# A nanobody against the BTB domain of BTBD18

A phenylalanine lies among leucines on a helical face of the BTB domain of human BTB/POZ domain-containing protein 18, flanked by a lysine and an aspartate. This face was the site for a 125-residue nanobody.

Target: CDVLLQAEGEAVPAHCCILSACSPFFTERLERERPAQGGKVVLELGGLKISTLRKLVDFLYTSEMEVSQ

Starting nanobody: DVQLVESGGGLVQPGGSLRLSCAASGRTSHIIMMGWFRQAPGKEREFVVAIDDEGETVDAVSLEGRFTISRDNAKNTVYLQINSLRPEDTAVYYCASSQLVRDPHSGHYERRAYWGQGTLVTVSS

Modelled complex:
């Protein structure tokens, strides 16, 4: 995993390629916040509950897998 | 099993509004999250908005708040209100559901995704 999504002081690991494939919002944020020397991108998602963030990540990953039928 | 049925699509003029609905029927388990994706001609399917089982909503910021999801507390139905429609909103809109389902063989819970067949929204310029 190359991205950490943070909410309420907790983190959810994720992959840039999955997030970018599902949402232009993540595409823009990931490009803007990429560290110069590499390493993980950390996105703070203030205002979002950690429980909702976990559900969203699962939702996006599950929908990406099921698109191929 | 579970069926998701979208309705409310159609032809609208720029600046107009539409309300889409998505009803889940059949043997529904615990719905963790329901939401909407869309696929414009020649593009990849993209996330639009979702609402979780606690009523918390998440939307794509690039949509500028023009898309509002709500849920009927008594039903497994979500609604998508689309305002200030633009030609680039033309797409097939798909409802999706993430549900927690118990596998009877293992006794473990697993997440399953269900998809509707889609409803077409056309915004003419």
């Amino acid at each position: 995993c190359d991205v950490l999504l943070q909410a309420e002081g907790e983190a959810v690991p994720a992959h840039c390629c999955i997030l970018s494939a599902c949402s232009p919002f993540f595409t823009e944020r990931l490009e803007r916040e990429r560290p110069a020397q590499g390493g993980k991108v950390v996105l703070e998602l203030g205002g979002l509950k950690i429980s909702t963030l976990r559900k969203l990540v699962d939702f996006l990953y599950t929908s990406e897998m099921e698109v191929s039928q | 099993d579970v069926q998701l049925v979208e309705s409310g699509g159609g032809l609208v003029q720029p600046g107009g509004s539409l309300r889409l609905s998505c009803a889940a029927s059949g043997r529904t388990s615990h719905i963790i999250m329901m939401g909407w994706f869309r696929q414009a001609p020649g593009k990849e399917r993209e996330f639009v908005v979702a609402i979780d089982d606690e009523g918390e909503t998440v939307d794509a910021v690039s949509l500028e708040g023009r898309f509002t999801i709500s849920r009927d507390n008594a039903k497994n139905t979500v609604y998508l209100q689309i305002n200030s429609l633009r030609p680039e909103d033309t797409a097939v809109y798909y409802c999706a559901s993430s549900q927690l389902v118990r596998d009877p063989h293992s006794g473990h819970y697993e997440r399953r995704a269900y998809w509707g067949q889609g409803t077409l929204v056309t915004v003419s310029s």

Nothing was measured in the laboratory: structures and outcomes alike were computed. Residues are numbered sequentially along each chain, without an antibody numbering scheme.

In the starting model, binder residues M33, F37, F47, A50, A96 and S98 surrounded the target's F59, while D52, D53 and E54 of CDR2 formed salt bridges with the target's K55. Each variant was made from, and compared with, the best design so far, called the parent.

## S98->V + R111->H + A113->I

Together, these CDR3 edits improved predicted binding. V98 kept the serine's contact with the target's F59 and added T62. H111 replaced a salt bridge to the target's D58 with a hydrogen bond. I113 retained the alanine's contacts with the target's T62 and E66 and also reached F59 and S63.

Branched nonpolar side chains plausibly covered the area around F59 more fully, although no edit could be credited alone. The variant became the parent.

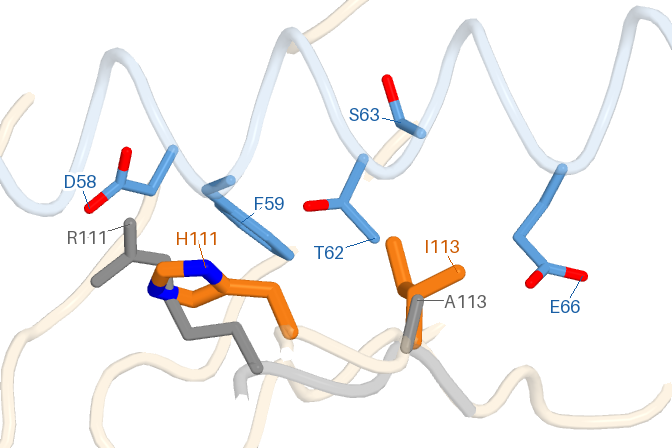
A113->I and R111->H beside target D58, F59, T62, S63 and E66, with old side chains gray, new ones orange and target residues blue. Only one of the repeated predictions is pictured each time, with dashes for its possible hydrogen bonds; the text counts only contacts that most of the models share.

## V58->L

The computed outcome of V58->L, in CDR2, was a gain in binding. Valine had touched only the target's L56, whereas leucine also reached L48 and T52. Its extra carbon probably let it bury more of this largely nonpolar patch. L58 was carried forward.

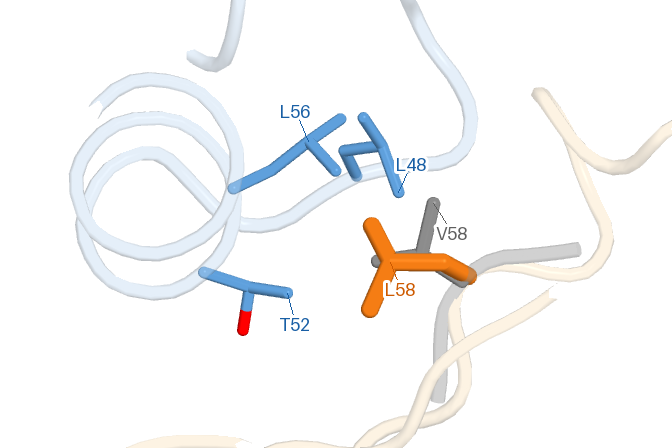
V58->L with target L48, T52 and L56.

## A96->D

In the model, A96->D appeared to compromise binding severely. This alanine at the base of CDR3 had rested against the target's F59, and with aspartate no reliable complex emerged. Burying a carboxylate against an aromatic ring strips away water without supplying a partner, a likely cause. A96 was retained.

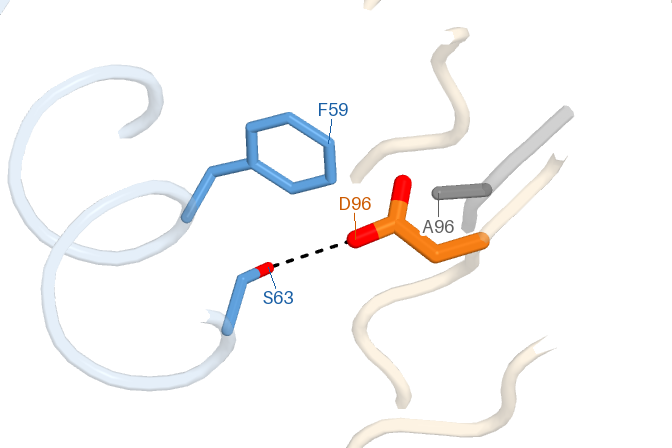
A96->D with target F59 and S63.

## V101->T + H108->D + Y109->H

When these edits were introduced into the parent, predicted binding was essentially unchanged. None of the three CDR3 positions touched the target consistently, before or after, which probably explained the tolerance. The parent was kept.

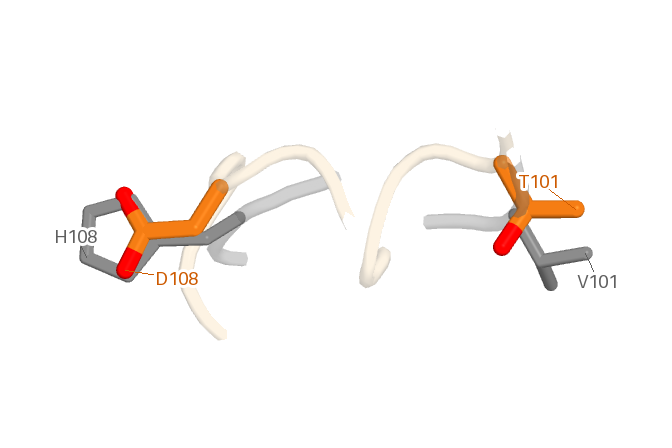
V101->T and H108->D, with no target residue near enough to draw.

## I32->L + V101->T + H108->D

The model indicated that this combination greatly weakened the interface. Binder residue 32, in CDR1, only grazed the target's K55 as either isoleucine or leucine, and positions 101 and 108 still made no stable contact. The preceding variant had tolerated the latter two edits, so suspicion fell on I32->L, but the contacts did not explain the loss. The variant was discarded.

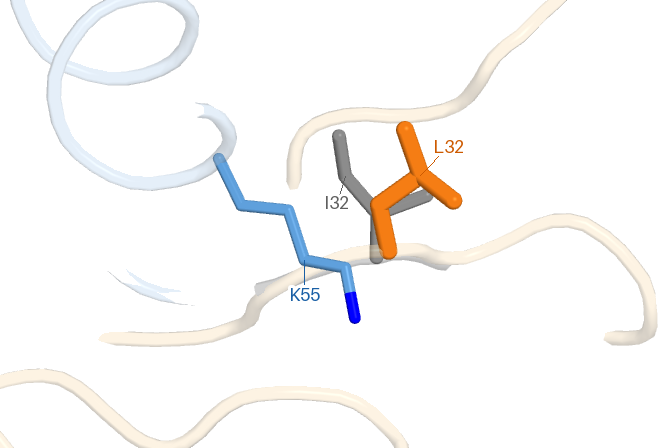
I32->L with target K55.

## Y109->H

With Y109->H alone, predicted binding held. Neither ring engaged the target steadily, so the exchange apparently had little to gain or lose. The parent kept Y109.

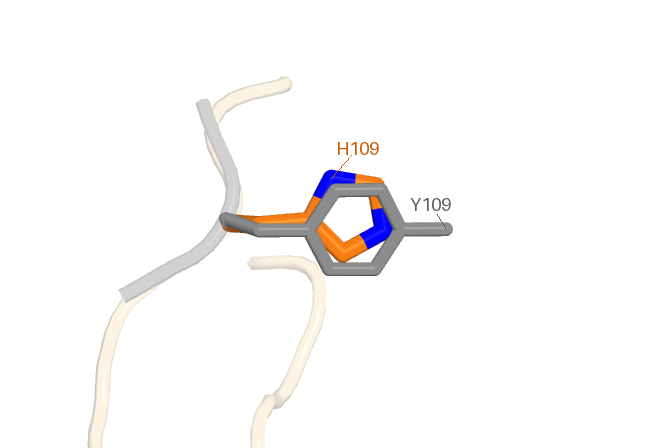
Y109->H, with no target residue near enough to draw.

## H111->K

The computed outcome of H111->K was a large loss of binding. Histidine had lain against the target's D58 and hydrogen-bonded to it; lysine kept the contact but formed a salt bridge instead. Opposite charges do not guarantee an improvement, and the compact ring may have fitted better than a flexible chain that is costly to immobilize. H111 stayed.

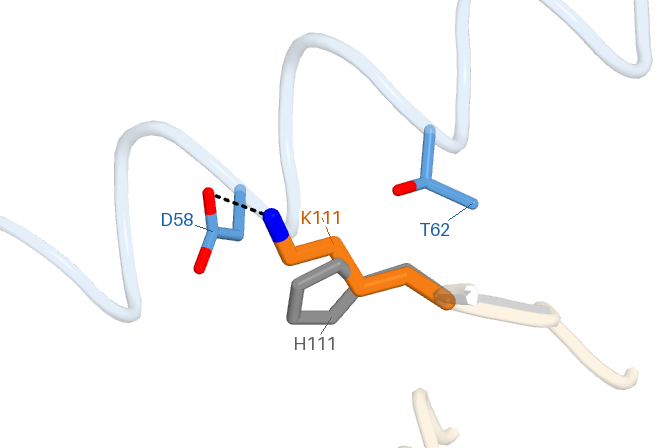
H111->K with target D58 and T62.

## V98->D + H111->R + I113->A

These edits appeared to compromise modelled binding badly. The binder's D98 still touched the target's F59 but lost T62, R111 traded the hydrogen bond to the target's D58 for a salt bridge, and A113 no longer reached F59 or S63. Thinner packing and a charge beside F59 were both plausible causes, though their shares could not be separated. None of the edits was kept.

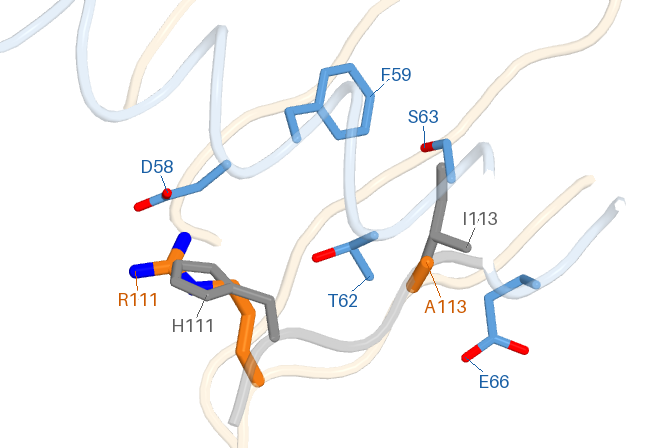
I113->A and H111->R with target D58, F59, T62, S63 and E66.

## P104->H

Introducing P104->H left predicted binding about the same. Neither residue made lasting contact with the target, again suggesting that the middle of CDR3 contributed little directly. The parent was unchanged.

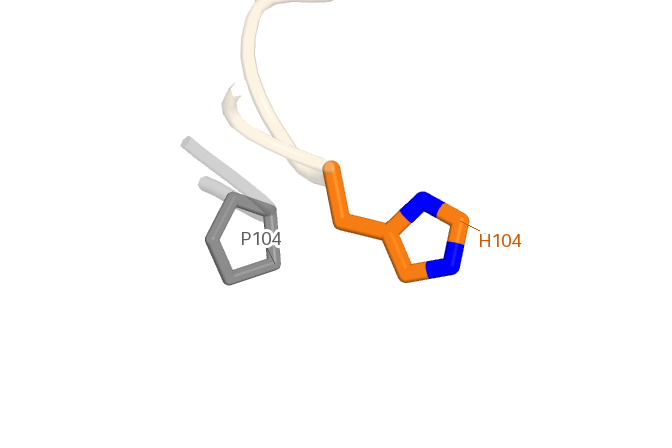
P104->H, with no target residue near enough to draw.

## I113->H

According to the model, I113->H weakened the interface sharply. Isoleucine had spanned the target's F59, T62, S63 and E66. Histidine hydrogen-bonded to D58 and T62 but gave up F59, S63 and E66. The new polar bonds apparently could not repay the lost packing, and I113 was retained.

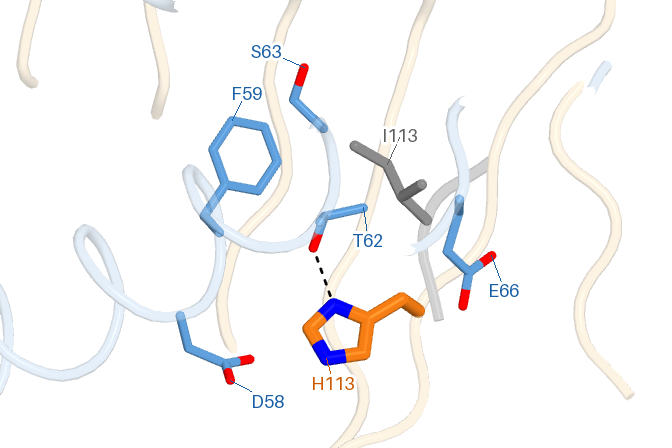
I113->H with target D58, F59, T62, S63 and E66.

## M33->F + E54->V + L58->D

With these edits, predicted binding worsened greatly, and the model could not place the nanobody with confidence. In the parent, M33 had lain across the target's K55, L56 and F59, E54 had formed salt bridges with K49 and K55, and L58 had covered L48, T52 and L56. A bulky ring, a lost charge or a carboxylate among leucines could each have been responsible. The variant was set aside.

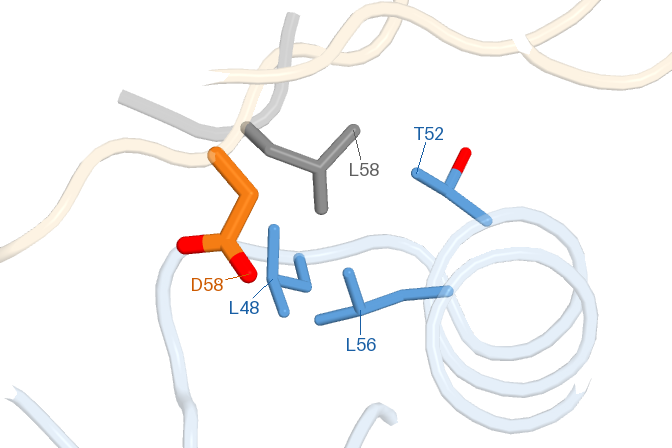
L58->D laid onto the parent's pose, with target L48, T52 and L56.

## A50->T

The outcome of A50->T, in CDR2, was a steep loss of predicted binding. Alanine had packed against the target's F59, and threonine gave no dependable pose. The space probably could not accommodate an added methyl and hydroxyl. A50 stayed.

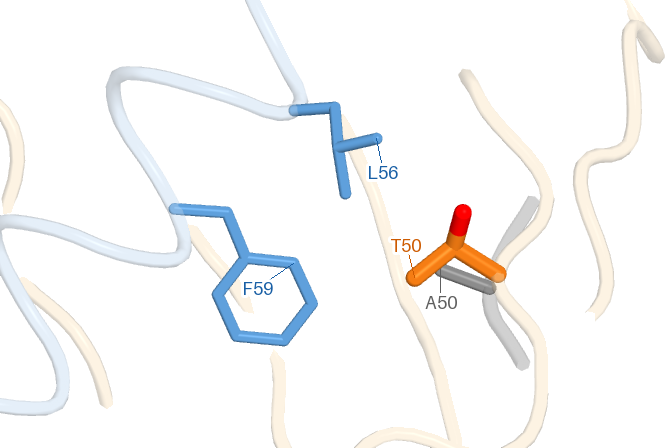
A50->T with target L56 and F59.

## L58->V + V98->D + I113->A

This set appeared to cut modelled binding heavily. The binder's V58 lost the target's T52, D98 lost T62, and A113 lost F59 and S63. The binder's H111, though unedited, also lost its hydrogen bond to the target's D58. Packing receded in both CDR2 and CDR3, which was consistent with the decline but singled out no edit. The parent stood.

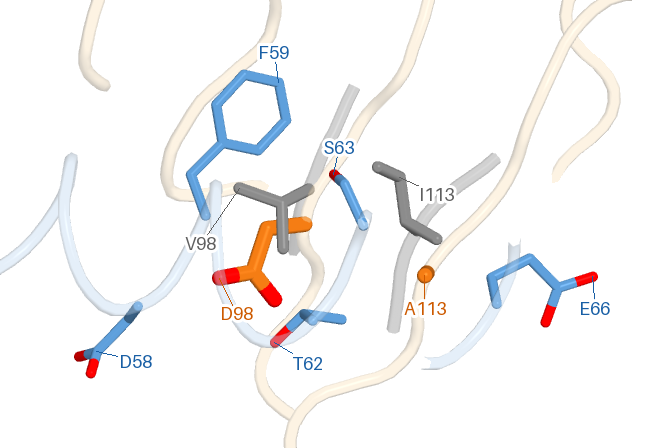
I113->A and V98->D with target D58, F59, T62, S63 and E66.

## G35->F

When G35->F was introduced into CDR1, predicted binding was much weakened. Glycine had only brushed the target's F59, and phenylalanine yielded no credible complex. The absence of a side chain may have been what left room for the target's ring. G35 was kept.

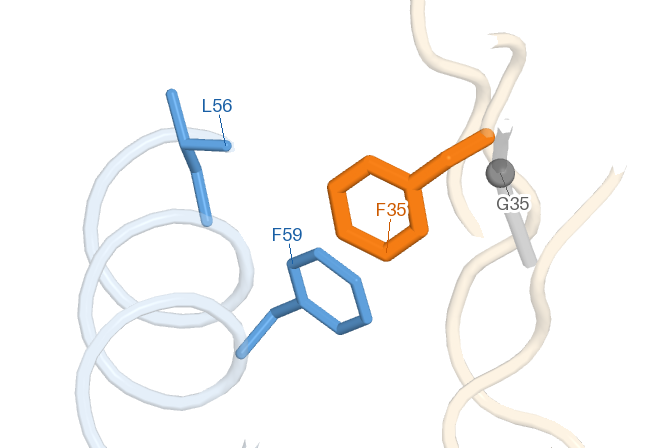
G35->F with target L56 and F59.

## M33->Q

The model indicated that M33->Q seriously weakened the interface. Methionine had contacted the target's K55, L56 and F59, whereas glutamine produced no trustworthy pose. The two are similar in length, so the likely problem was a polar amide on a nonpolar surface. M33 remained.

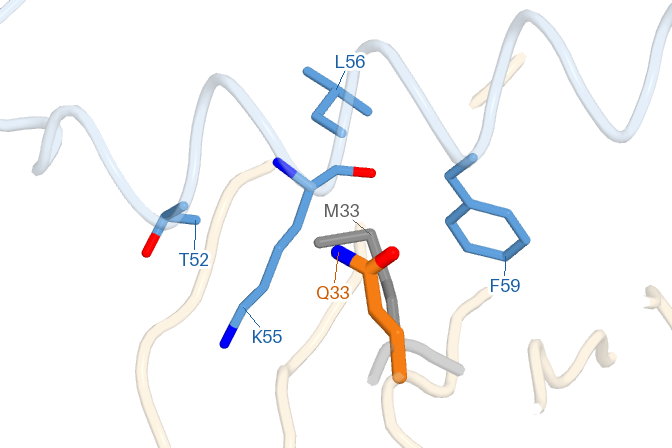
M33->Q with target T52, K55, L56 and F59.

## I32->Y + D53->W + H111->Y

With these three aromatic substitutions, predicted binding fell far below the parent's, and no well-defined complex formed. They removed D53's salt bridge to the target's K55, replaced the histidine bonded to the target's D58, and enlarged a residue that had scarcely touched K55. Lost polar contacts or crowding could have contributed. The edits were dropped.

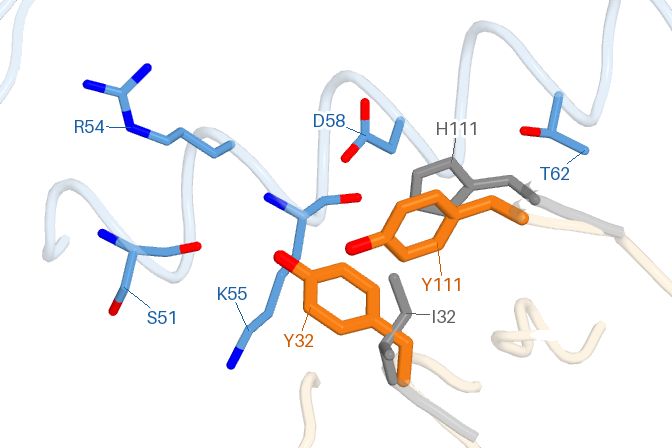
H111->Y and I32->Y laid onto the parent's pose, with target S51, R54, K55, D58 and T62.

## I113->V

The computed outcome of I113->V was a major loss of binding, with no confident placement on the target. Valine is only one carbon smaller, so isoleucine's full reach across the target's F59, T62, S63 and E66 may have mattered. Lost packing did not fully explain the severity, however, since variants with the smaller alanine had still docked. I113 was retained.

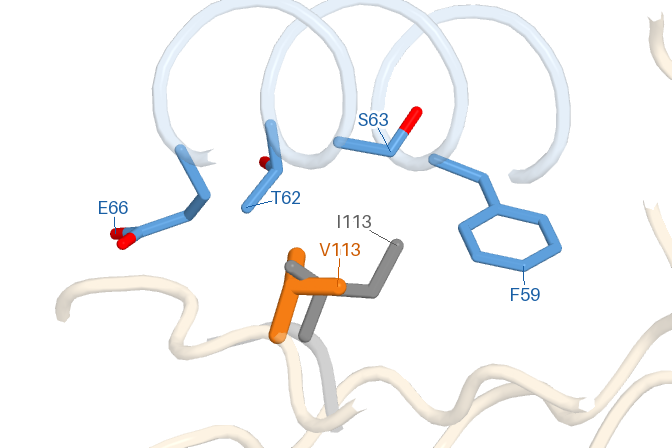
I113->V with target F59, T62, S63 and E66.

## I32->Y + M33->E + D53->W

These edits appeared to undermine modelled binding severely, leaving the pose unresolved. Glutamate put a charge where methionine had met the target's L56 and F59, and tryptophan removed a salt bridge to K55. Since I32->Y and D53->W had also been part of an earlier large loss, M33->E could not be blamed alone. The parent was kept.

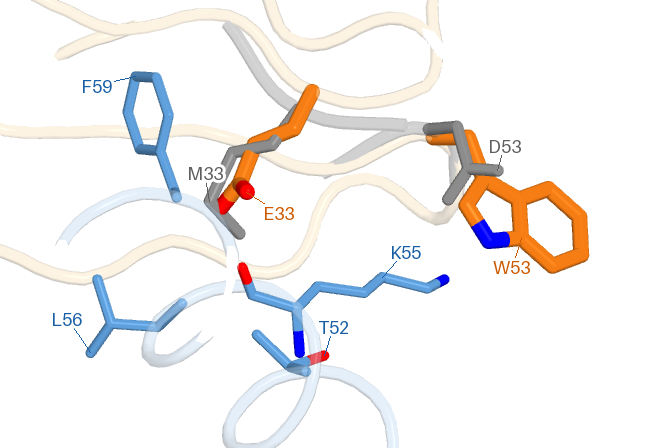
M33->E and D53->W laid onto the parent's pose, with target T52, K55, L56 and F59.

## The final design

The best design carried V58->L + S98->V + R111->H + A113->I. Its predicted binding was far better than that of the starting nanobody, although the modelled interface was only moderately confident.

Final nanobody: DVQLVESGGGLVQPGGSLRLSCAASGRTSHIIMMGWFRQAPGKEREFVVAIDDEGETLDAVSLEGRFTISRDNAKNTVYLQINSLRPEDTAVYYCASVQLVRDPHSGHYEHRIYWGQGTLVTVSS

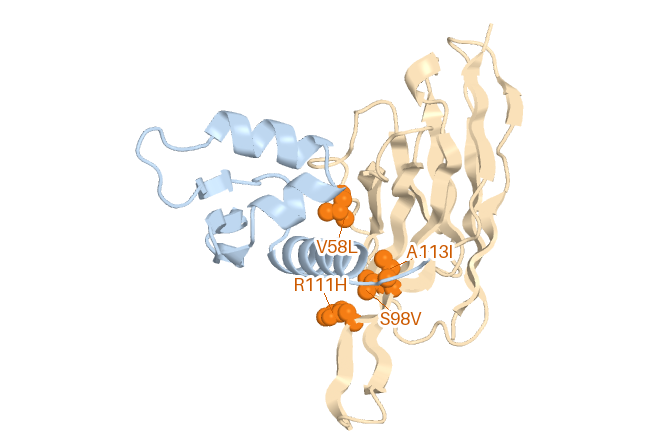
The final complex, with the target pale blue, the binder pale orange and side chains that differ from the start as orange spheres.

## What the target wants from a binder

The predictions favored a close nonpolar enclosure for the target's F59: small residues at binder positions 35, 50 and 96, methionine at 33, and isoleucine at 113. Valine at 98 belonged to this arrangement, though its effect was never isolated. Leucine at binder position 58 suited the patch formed by the target's L48, T52 and L56.

At the rim, the favored design placed H111 against the target's D58 and the acidic D52, D53 and E54 against K55, although those acids were never tested singly. The binder's unedited F37 and F47 also covered F59, and F47 made a backbone hydrogen bond to the target's C22.

The predictions argued against added bulk or polarity around F59, against shortening I113, and against trading H111 for lysine to gain a salt bridge. They also suggested caution at binder position 32, while the edits at 101, 104, 108 and 109 offered no predicted benefit.